# Tuning a minibinder against a NadR/Ttd14 AAA domain-containing protein

The target is a NadR/Ttd14 AAA domain-containing protein from Actinomycetota.

Target sequence: MSVPKTPAAPVQVISLIGGECSGKSTLATELAATLDGVFVVEQLRLFVDEHGRTPAEQEQAGIFKAQVAAEALAEQTARSAGKSWVIGDPAALMTAIYSIAYFDDRSLLDEAVEHQFRYALTIWCDIDLPWQADGDQRDGPHERERVHRVIADVVASEHLDVLKVQGSVNERVDQVVAALGSASRS

Starting binder: QETLEELIDAVLDVALEPIEEFIEDVVRDLDGKSGEDIKAEVSTFLFLMVPSVKENIETIIQAAQ

Here is the predicted structure of the unmutated complex.
Amino acid sequence: MSVPKTPAAPVQVISLIGGECSGKSTLATELAATLDGVFVVEQLRLFVDEHGRTPAEQEQAGIFKAQVAAEALAEQTARSAGKSWVIGDPAALMTAIYSIAYFDDRSLLDEAVEHQFRYALTIWCDIDLPWQADGDQRDGPHERERVHRVIADVVASEHLDVLKVQGSVNERVDQVVAALGSASRS
Amino acid sequence: QETLEELIDAVLDVALEPIEEFIEDVVRDLDGKSGEDIKAEVSTFLFLMVPSVKENIETIIQAAQ
Repeated sequence: MSVPKTPAAPVQVISLIGGECSGKSTLATELAATLDGVFVVEQLRLFVDEHGRTPAEQEQAGIFKAQVAAEALAEQTARSAGKSWVIGDPAALMTAIYSIAYFDDRSLLDEAVEHQFRYALTIWCDIDLPWQADGDQRDGPHERERVHRVIADVVASEHLDVLKVQGSVNERVDQVVAALGSASRS
Repeated sequence: QETLEELIDAVLDVALEPIEEFIEDVVRDLDGKSGEDIKAEVSTFLFLMVPSVKENIETIIQAAQ
């Protein structure tokens, strides 16, 4: 028995932030396909599907922690499958953003900002796409704008390192791949 | 085969790690939270973890085939 243990390949997490109708989920799906990455199951979506409602304020902390745990599970899955990428839609930060936007509750923000340092790249999906309903929430243009403004305020005040992407889904994928490929020229 | 069992064991270990870390975090913050808030946090976290573990196990099995 001398089969050397292959060192685990580094697994990097790309996360996405953006509100409803920002094209975030479409971009995440295309990135996972392009990079052959492991997709992180969105805990808010699971919550809504199972409860038939959006979370209460006091449920937000559990969702945040579950998203962090789901990322860790996806990283292990990627490592075991020999894959280098995990695509997190959304970043765990979005739970803190929603807590601010809907509950005026900043209690998750410090932990969420600290968690941002674990991501290799955070992609900020711009709201330049036409508004359209995306999922069970019908927040409309005003809610979409409010969430985006909270994102912008947090990114600025916390000095978060994010890649803001714009345009069609294909243009957004190209922007991401270009950002990643600055270290890889094959 | 032996490699598949090792992969399954690794996934279960990872799943337990986040649950242990979560419990430690809750215990660490007990003074700062009401009992109702702790119950909501714990109930929500545990309810969500089962589907996430299932999805990851399915992905690993598919990758091994």

Every structure and outcome here is a computed prediction, with no laboratory measurement behind it.

## 1. L48->Y

The starting binder is the first template, the best design so far against which a candidate is judged. The swap L48->Y replaces a helix 2 leucine nestled among target Q43, L46, F47, I63 and A66.

The candidate comes out far behind in the prediction and is dropped. It cannot be placed reliably on the target, so its contacts are unknown. Tyrosine's long, rigid ring and polar hydroxyl may not fit this largely hydrophobic pocket.

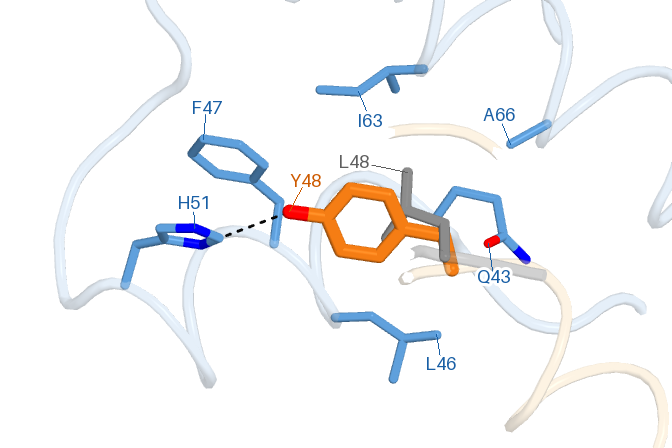
L48->Y, with the old side chain in gray, the new one in orange, and target Q43, L46, F47, H51, I63 and A66 in blue. In every panel, a dashed line is a polar contact in that particular model; only those that persist from model to model count as bonds in the text.

## 2. A10->H

On helix 1, A10->H enlarges a residue that makes no consistent contact with the target.

Predicted binding is essentially unchanged, and the template keeps alanine. Histidine does reach target Q76, but a contact at the rim probably buries too little surface to matter.

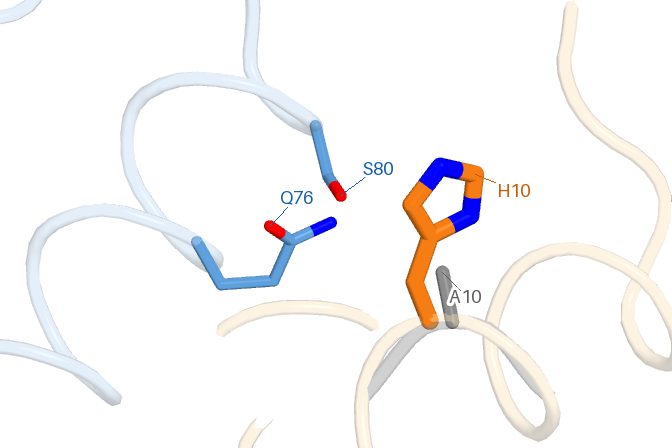
A10->H beside target Q76 and S80.

## 3. M49->F

Binder M49, on helix 2, rests against target A69 and L73. M49->F trades its flexible chain for an aromatic ring.

The prediction puts this candidate about level with the template, so methionine stays. Phenylalanine touches the same residues. Elsewhere, target K65 loses both its salt bridge with binder E41 and its proximity to the like-charged binder K33, changes that may offset each other.

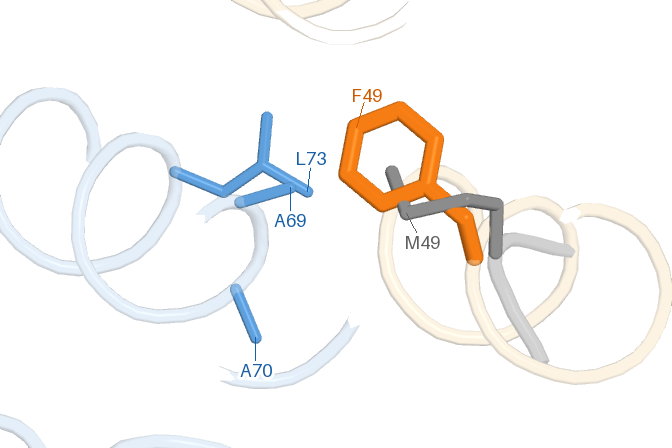
M49->F with target A69, A70 and L73.

## 4. S52->T

S52->T adds a methyl group to a helix 2 serine that hydrogen-bonds to target Q43.

Predicted binding is improved, and this candidate becomes the template. Threonine keeps the hydrogen bond while also meeting target V41 and A70. The likely benefit is extra nonpolar packing without giving up the hydroxyl.

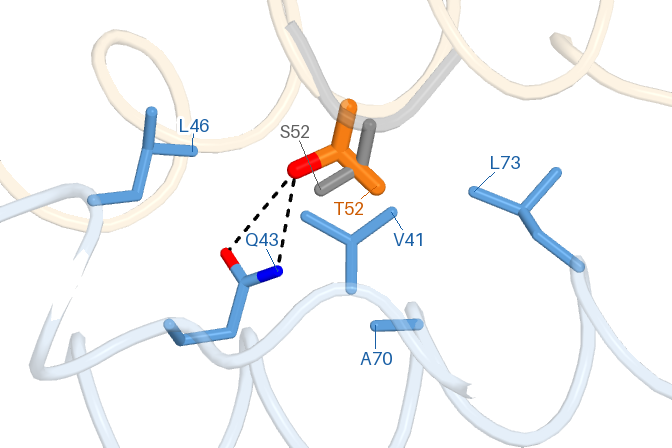
S52->T among target V41, Q43, L46, A70 and L73.

## 5. E55->N

One turn along helix 2, E55 leans on target V41. E55->N shortens it and removes its charge.

The candidate roughly ties in the prediction and is not kept. Asparagine only grazes V41, while binder N56 gains a hydrogen bond to the backbone of target L73. The loss and gain may balance.

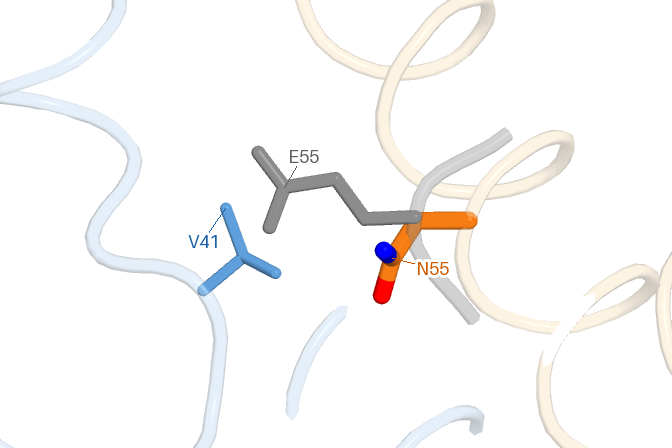
E55->N next to target V41.

## 6. F22->T

F22->T puts a small, polar side chain in place of a helix 1 ring lying against target K65.

This candidate comes out ahead in the prediction, so T22 joins T52 in the template. Threonine touches target K65 and A69. Binder I19 now reaches target A69 and L73, and binder P18 shifts from target A69 to Q76. Removing the ring may let helix 1 settle more favorably, apparently outweighing the loss of binder E41's salt bridge to target K65 and binder E55's contact with target V41.

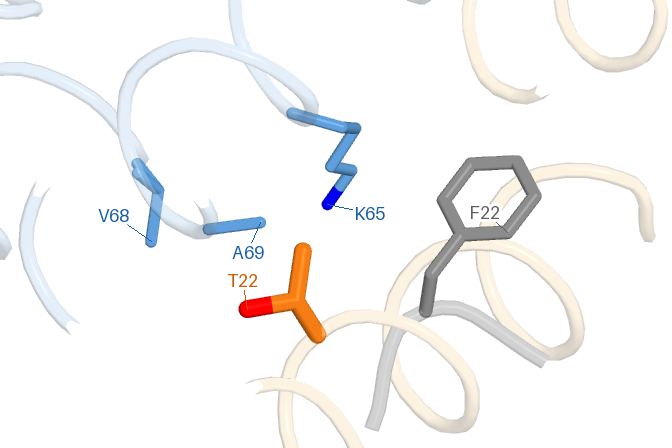
F22->T with target K65, V68 and A69.

## 7. M49->F

M49->F is now made in the template carrying T22 and T52, where the methionine contacts target A66 and A69.

Predicted binding is reduced, and M49 remains. The ring touches target A69 and L73 but leaves A66. Although binder F45 and N56 gain contacts, binder I19, T22 and T52 lose theirs with target A69, K65 and V41, respectively. The adjusted interface may have less room for a rigid ring: a swap tolerated in one background can be costly in another.

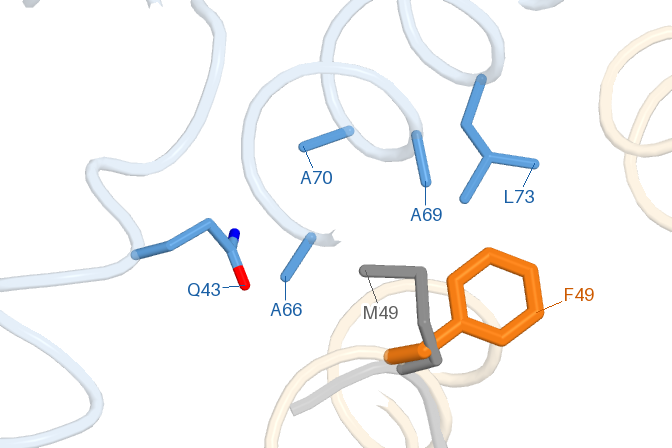
M49->F among target Q43, A66, A69, A70 and L73.

## 8. E41->P

Binder E41, on helix 2, sits against target A61. This candidate carries E41->P.

It falls behind in the prediction and is set aside. Proline only skims target Q58, A61 and G62, although binder D29 gains a salt bridge to target K65. Proline lacks glutamate's reach and cannot donate a backbone hydrogen bond, so both the packing and the helix may suffer.

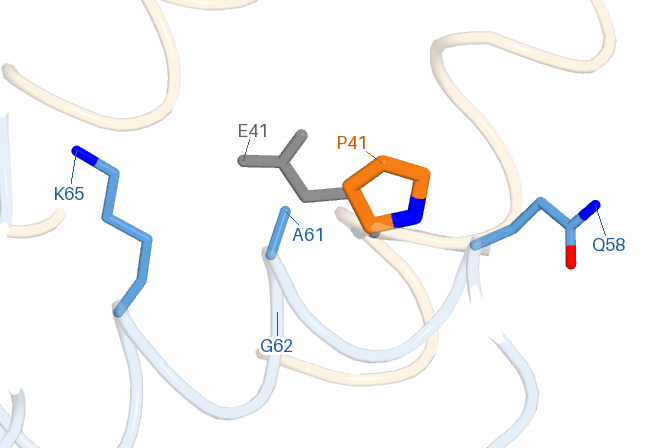
E41->P near target Q58, A61, G62 and K65.

## 9. L48->I

L48->I places leucine's isomer in the pocket formed by target Q43, L46, F47, I63 and A66.

Predicted binding is sharply reduced, so the template retains leucine. Isoleucine touches the same pocket residues, but binder F47, T52 and V53 lose contact with target H51, V41 and L73, respectively. Branching closer to the backbone may nudge helix 2 out of position, though the contacts alone hardly explain so large a drop.

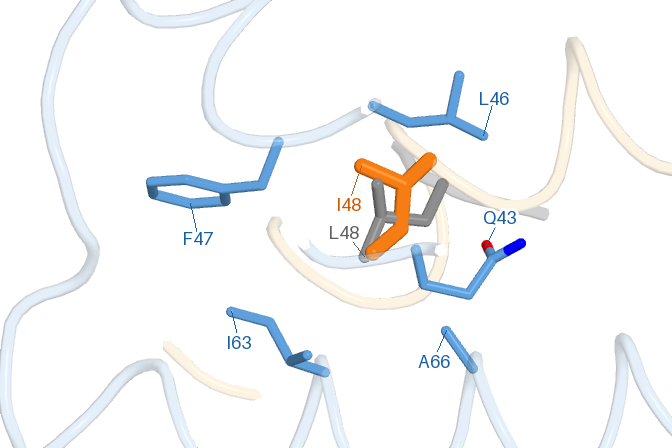
L48->I surrounded by target Q43, L46, F47, I63 and A66.

## 10. E41->D

E41->D preserves the negative charge of the helix 2 residue touching target A61, but shortens it by one carbon.

The prediction places this candidate far behind, and E41 stays. Like proline, aspartate makes only glancing contact with target Q58, A61 and G62, while binder D29 pairs with target K65. Binder I60 also loses target Q76. Both replacements are shorter than glutamate and poorer helix formers, suggesting that reach or helix stability matters and charge alone is insufficient.

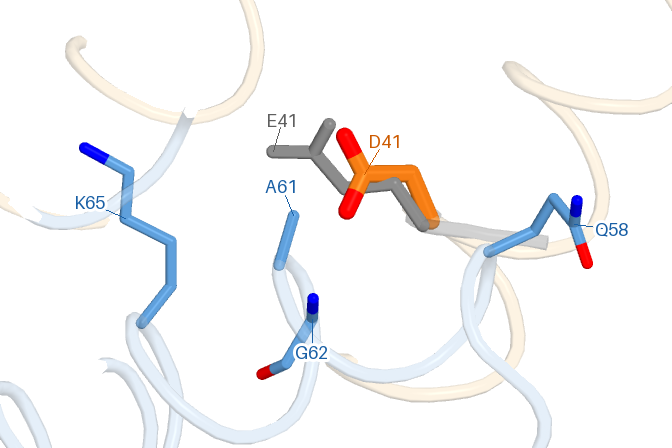
E41->D near target Q58, A61, G62 and K65.

## 11. P18->I

Within helix 1, P18 contacts target A72, L73 and Q76. P18->I substitutes a branched hydrophobic residue.

With predicted binding improved, the candidate takes over as template. Isoleucine covers target A69 and A72. Binder L7 gains packing and a backbone hydrogen bond with target S80, and binder A10 reaches target Q76. In exchange, binder I19 leaves target A69 and L73, and binder E21 loses a salt bridge to target R118. Isoleucine probably suits the alanine patch, and removing proline may also regularize the helix.

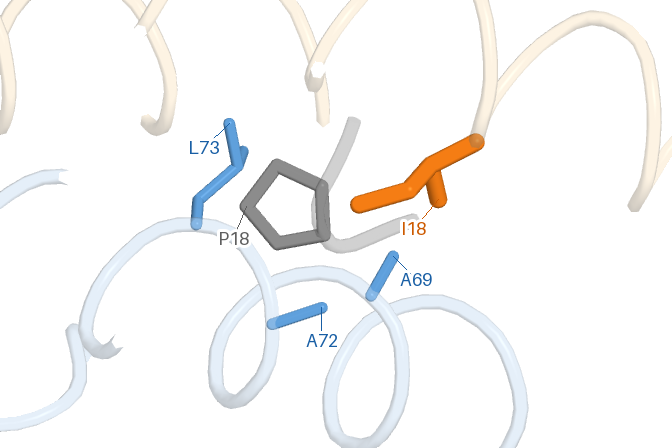
P18->I with target A69, A72 and L73, the old binder overlaid on the new pose.

## 12. V11->L

V11->L lengthens a helix 1 side chain that meets target Q76.

There is no clear change in predicted binding, and valine is retained. Leucine touches target L73 as well as Q76, and binder I18 also reaches L73. However, binder L7 loses its hydrogen bond to target S80 and binder A10 leaves Q76, so the swap seems merely to redistribute contacts.

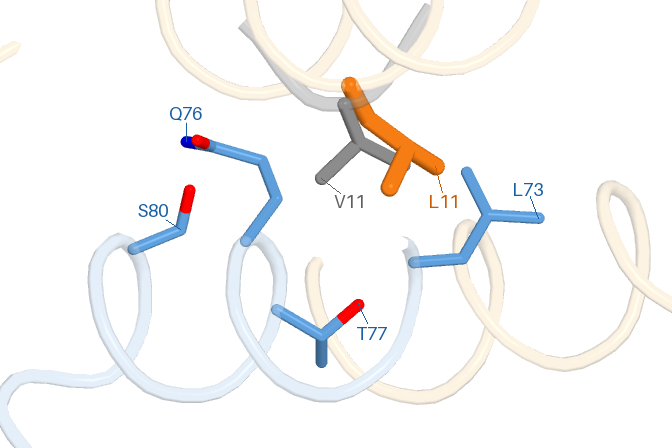
V11->L with target L73, Q76, T77 and S80.

## 13. T44->I

On helix 2, T44 lies against target F47 and G62. T44->I removes its hydroxyl and adds hydrocarbon bulk.

Candidate and template come out about even in the prediction, leaving T44 in place. Isoleucine adds target E59 and I63 to those contacts, while binder A40 loses target Q58. Either branched side chain appears adequate here.

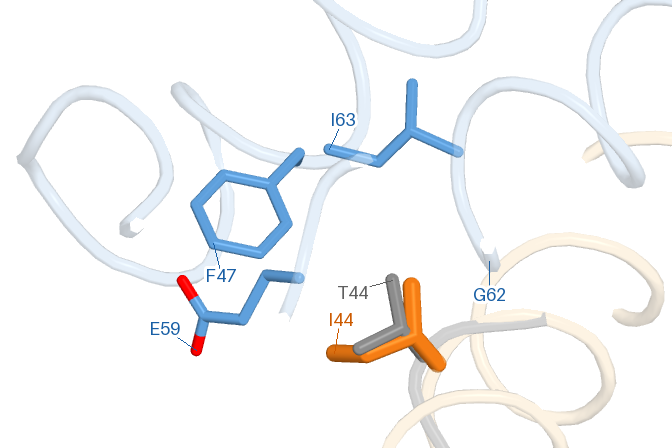
T44->I among target F47, E59, G62 and I63.

## 14. A63->L

Near the end of helix 2, A63 just brushes target A81. A63->L extends its reach.

Predicted binding stays much the same, so the swap is not carried forward. Leucine rests on target A81 and K83, but this end of the helix may be too exposed or mobile for that to help.

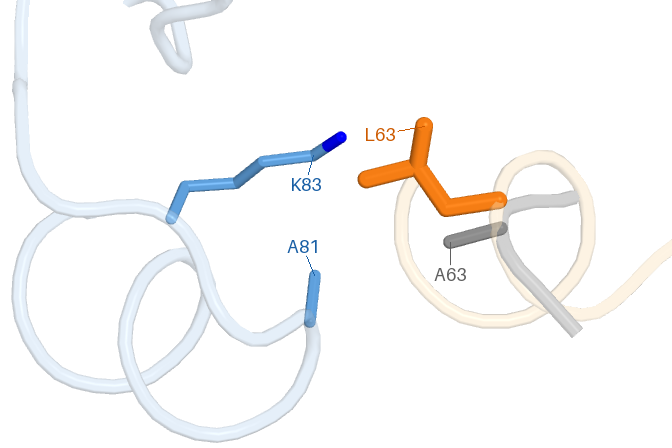
A63->L beside target A81 and K83.

## 15. F47->K

The binder's own F47, on helix 2, lies across target E50 and H51. F47->K replaces the ring with a flexible, positively charged chain.

The prediction is about unchanged, and the template stands. Lysine finds no lasting partner, even with the acidic E50 nearby. Binder I18 gains target L73, while binder A10 loses target Q76. The ring's contacts seem dispensable, and lysine probably prefers the solvent.

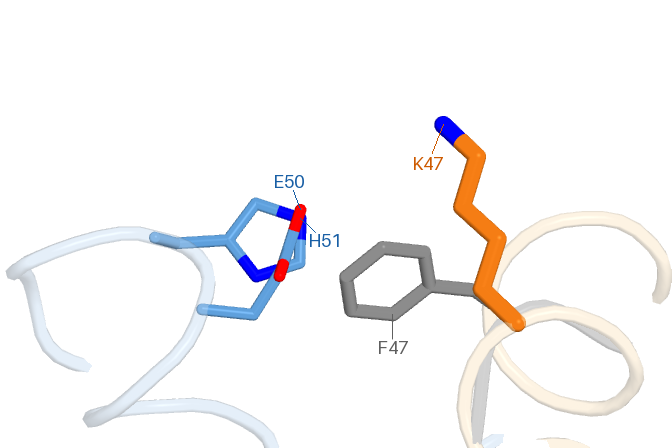
F47->K near target E50 and H51.

## What this target wants from a binder

The best design combines S52->T, F22->T and P18->I, and comes out far ahead of the starting binder in the prediction.

Final binder: QETLEELIDAVLDVALEIIEETIEDVVRDLDGKSGEDIKAEVSTFLFLMVPTVKENIETIIQAAQ

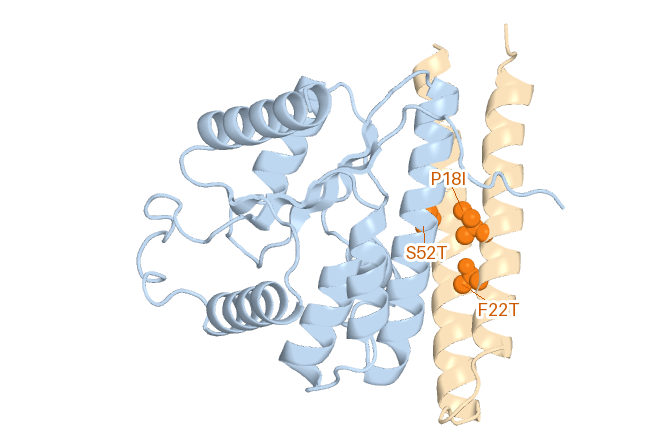
The final complex, with the target in pale blue, the binder in pale orange, and the changed side chains I18, T22 and T52 as orange spheres.

On binder helix 2, the predictions favor leucine at 48, seated among target Q43, L46, F47, I63 and A66. They favor threonine at 52, which hydrogen-bonds to target Q43 and packs against V41 and A70, and flexible methionine at 49, over target A66 and A69. At 41 they prefer the long, helix-friendly glutamate, which in the final model touches target A61 and forms a salt bridge with K65. Binder F45 also lies in this core, though no swap tests it.

On binder helix 1, the predictions favor hydrophobic isoleucine over proline at 18, facing target A69 and A72, and compact threonine over phenylalanine at 22, beside target K65.

They disfavor tyrosine or isoleucine at 48, proline or aspartate at 41, and phenylalanine at 49 once T22 and T52 are present. The larger side chains tried at binder positions 10, 11, 44 and 63 add local contacts without improving predicted binding, and the swaps at 47 and 55 make little difference. Overall, the predictions favor a precise fit in the core and residues that let both helices sit well against the target.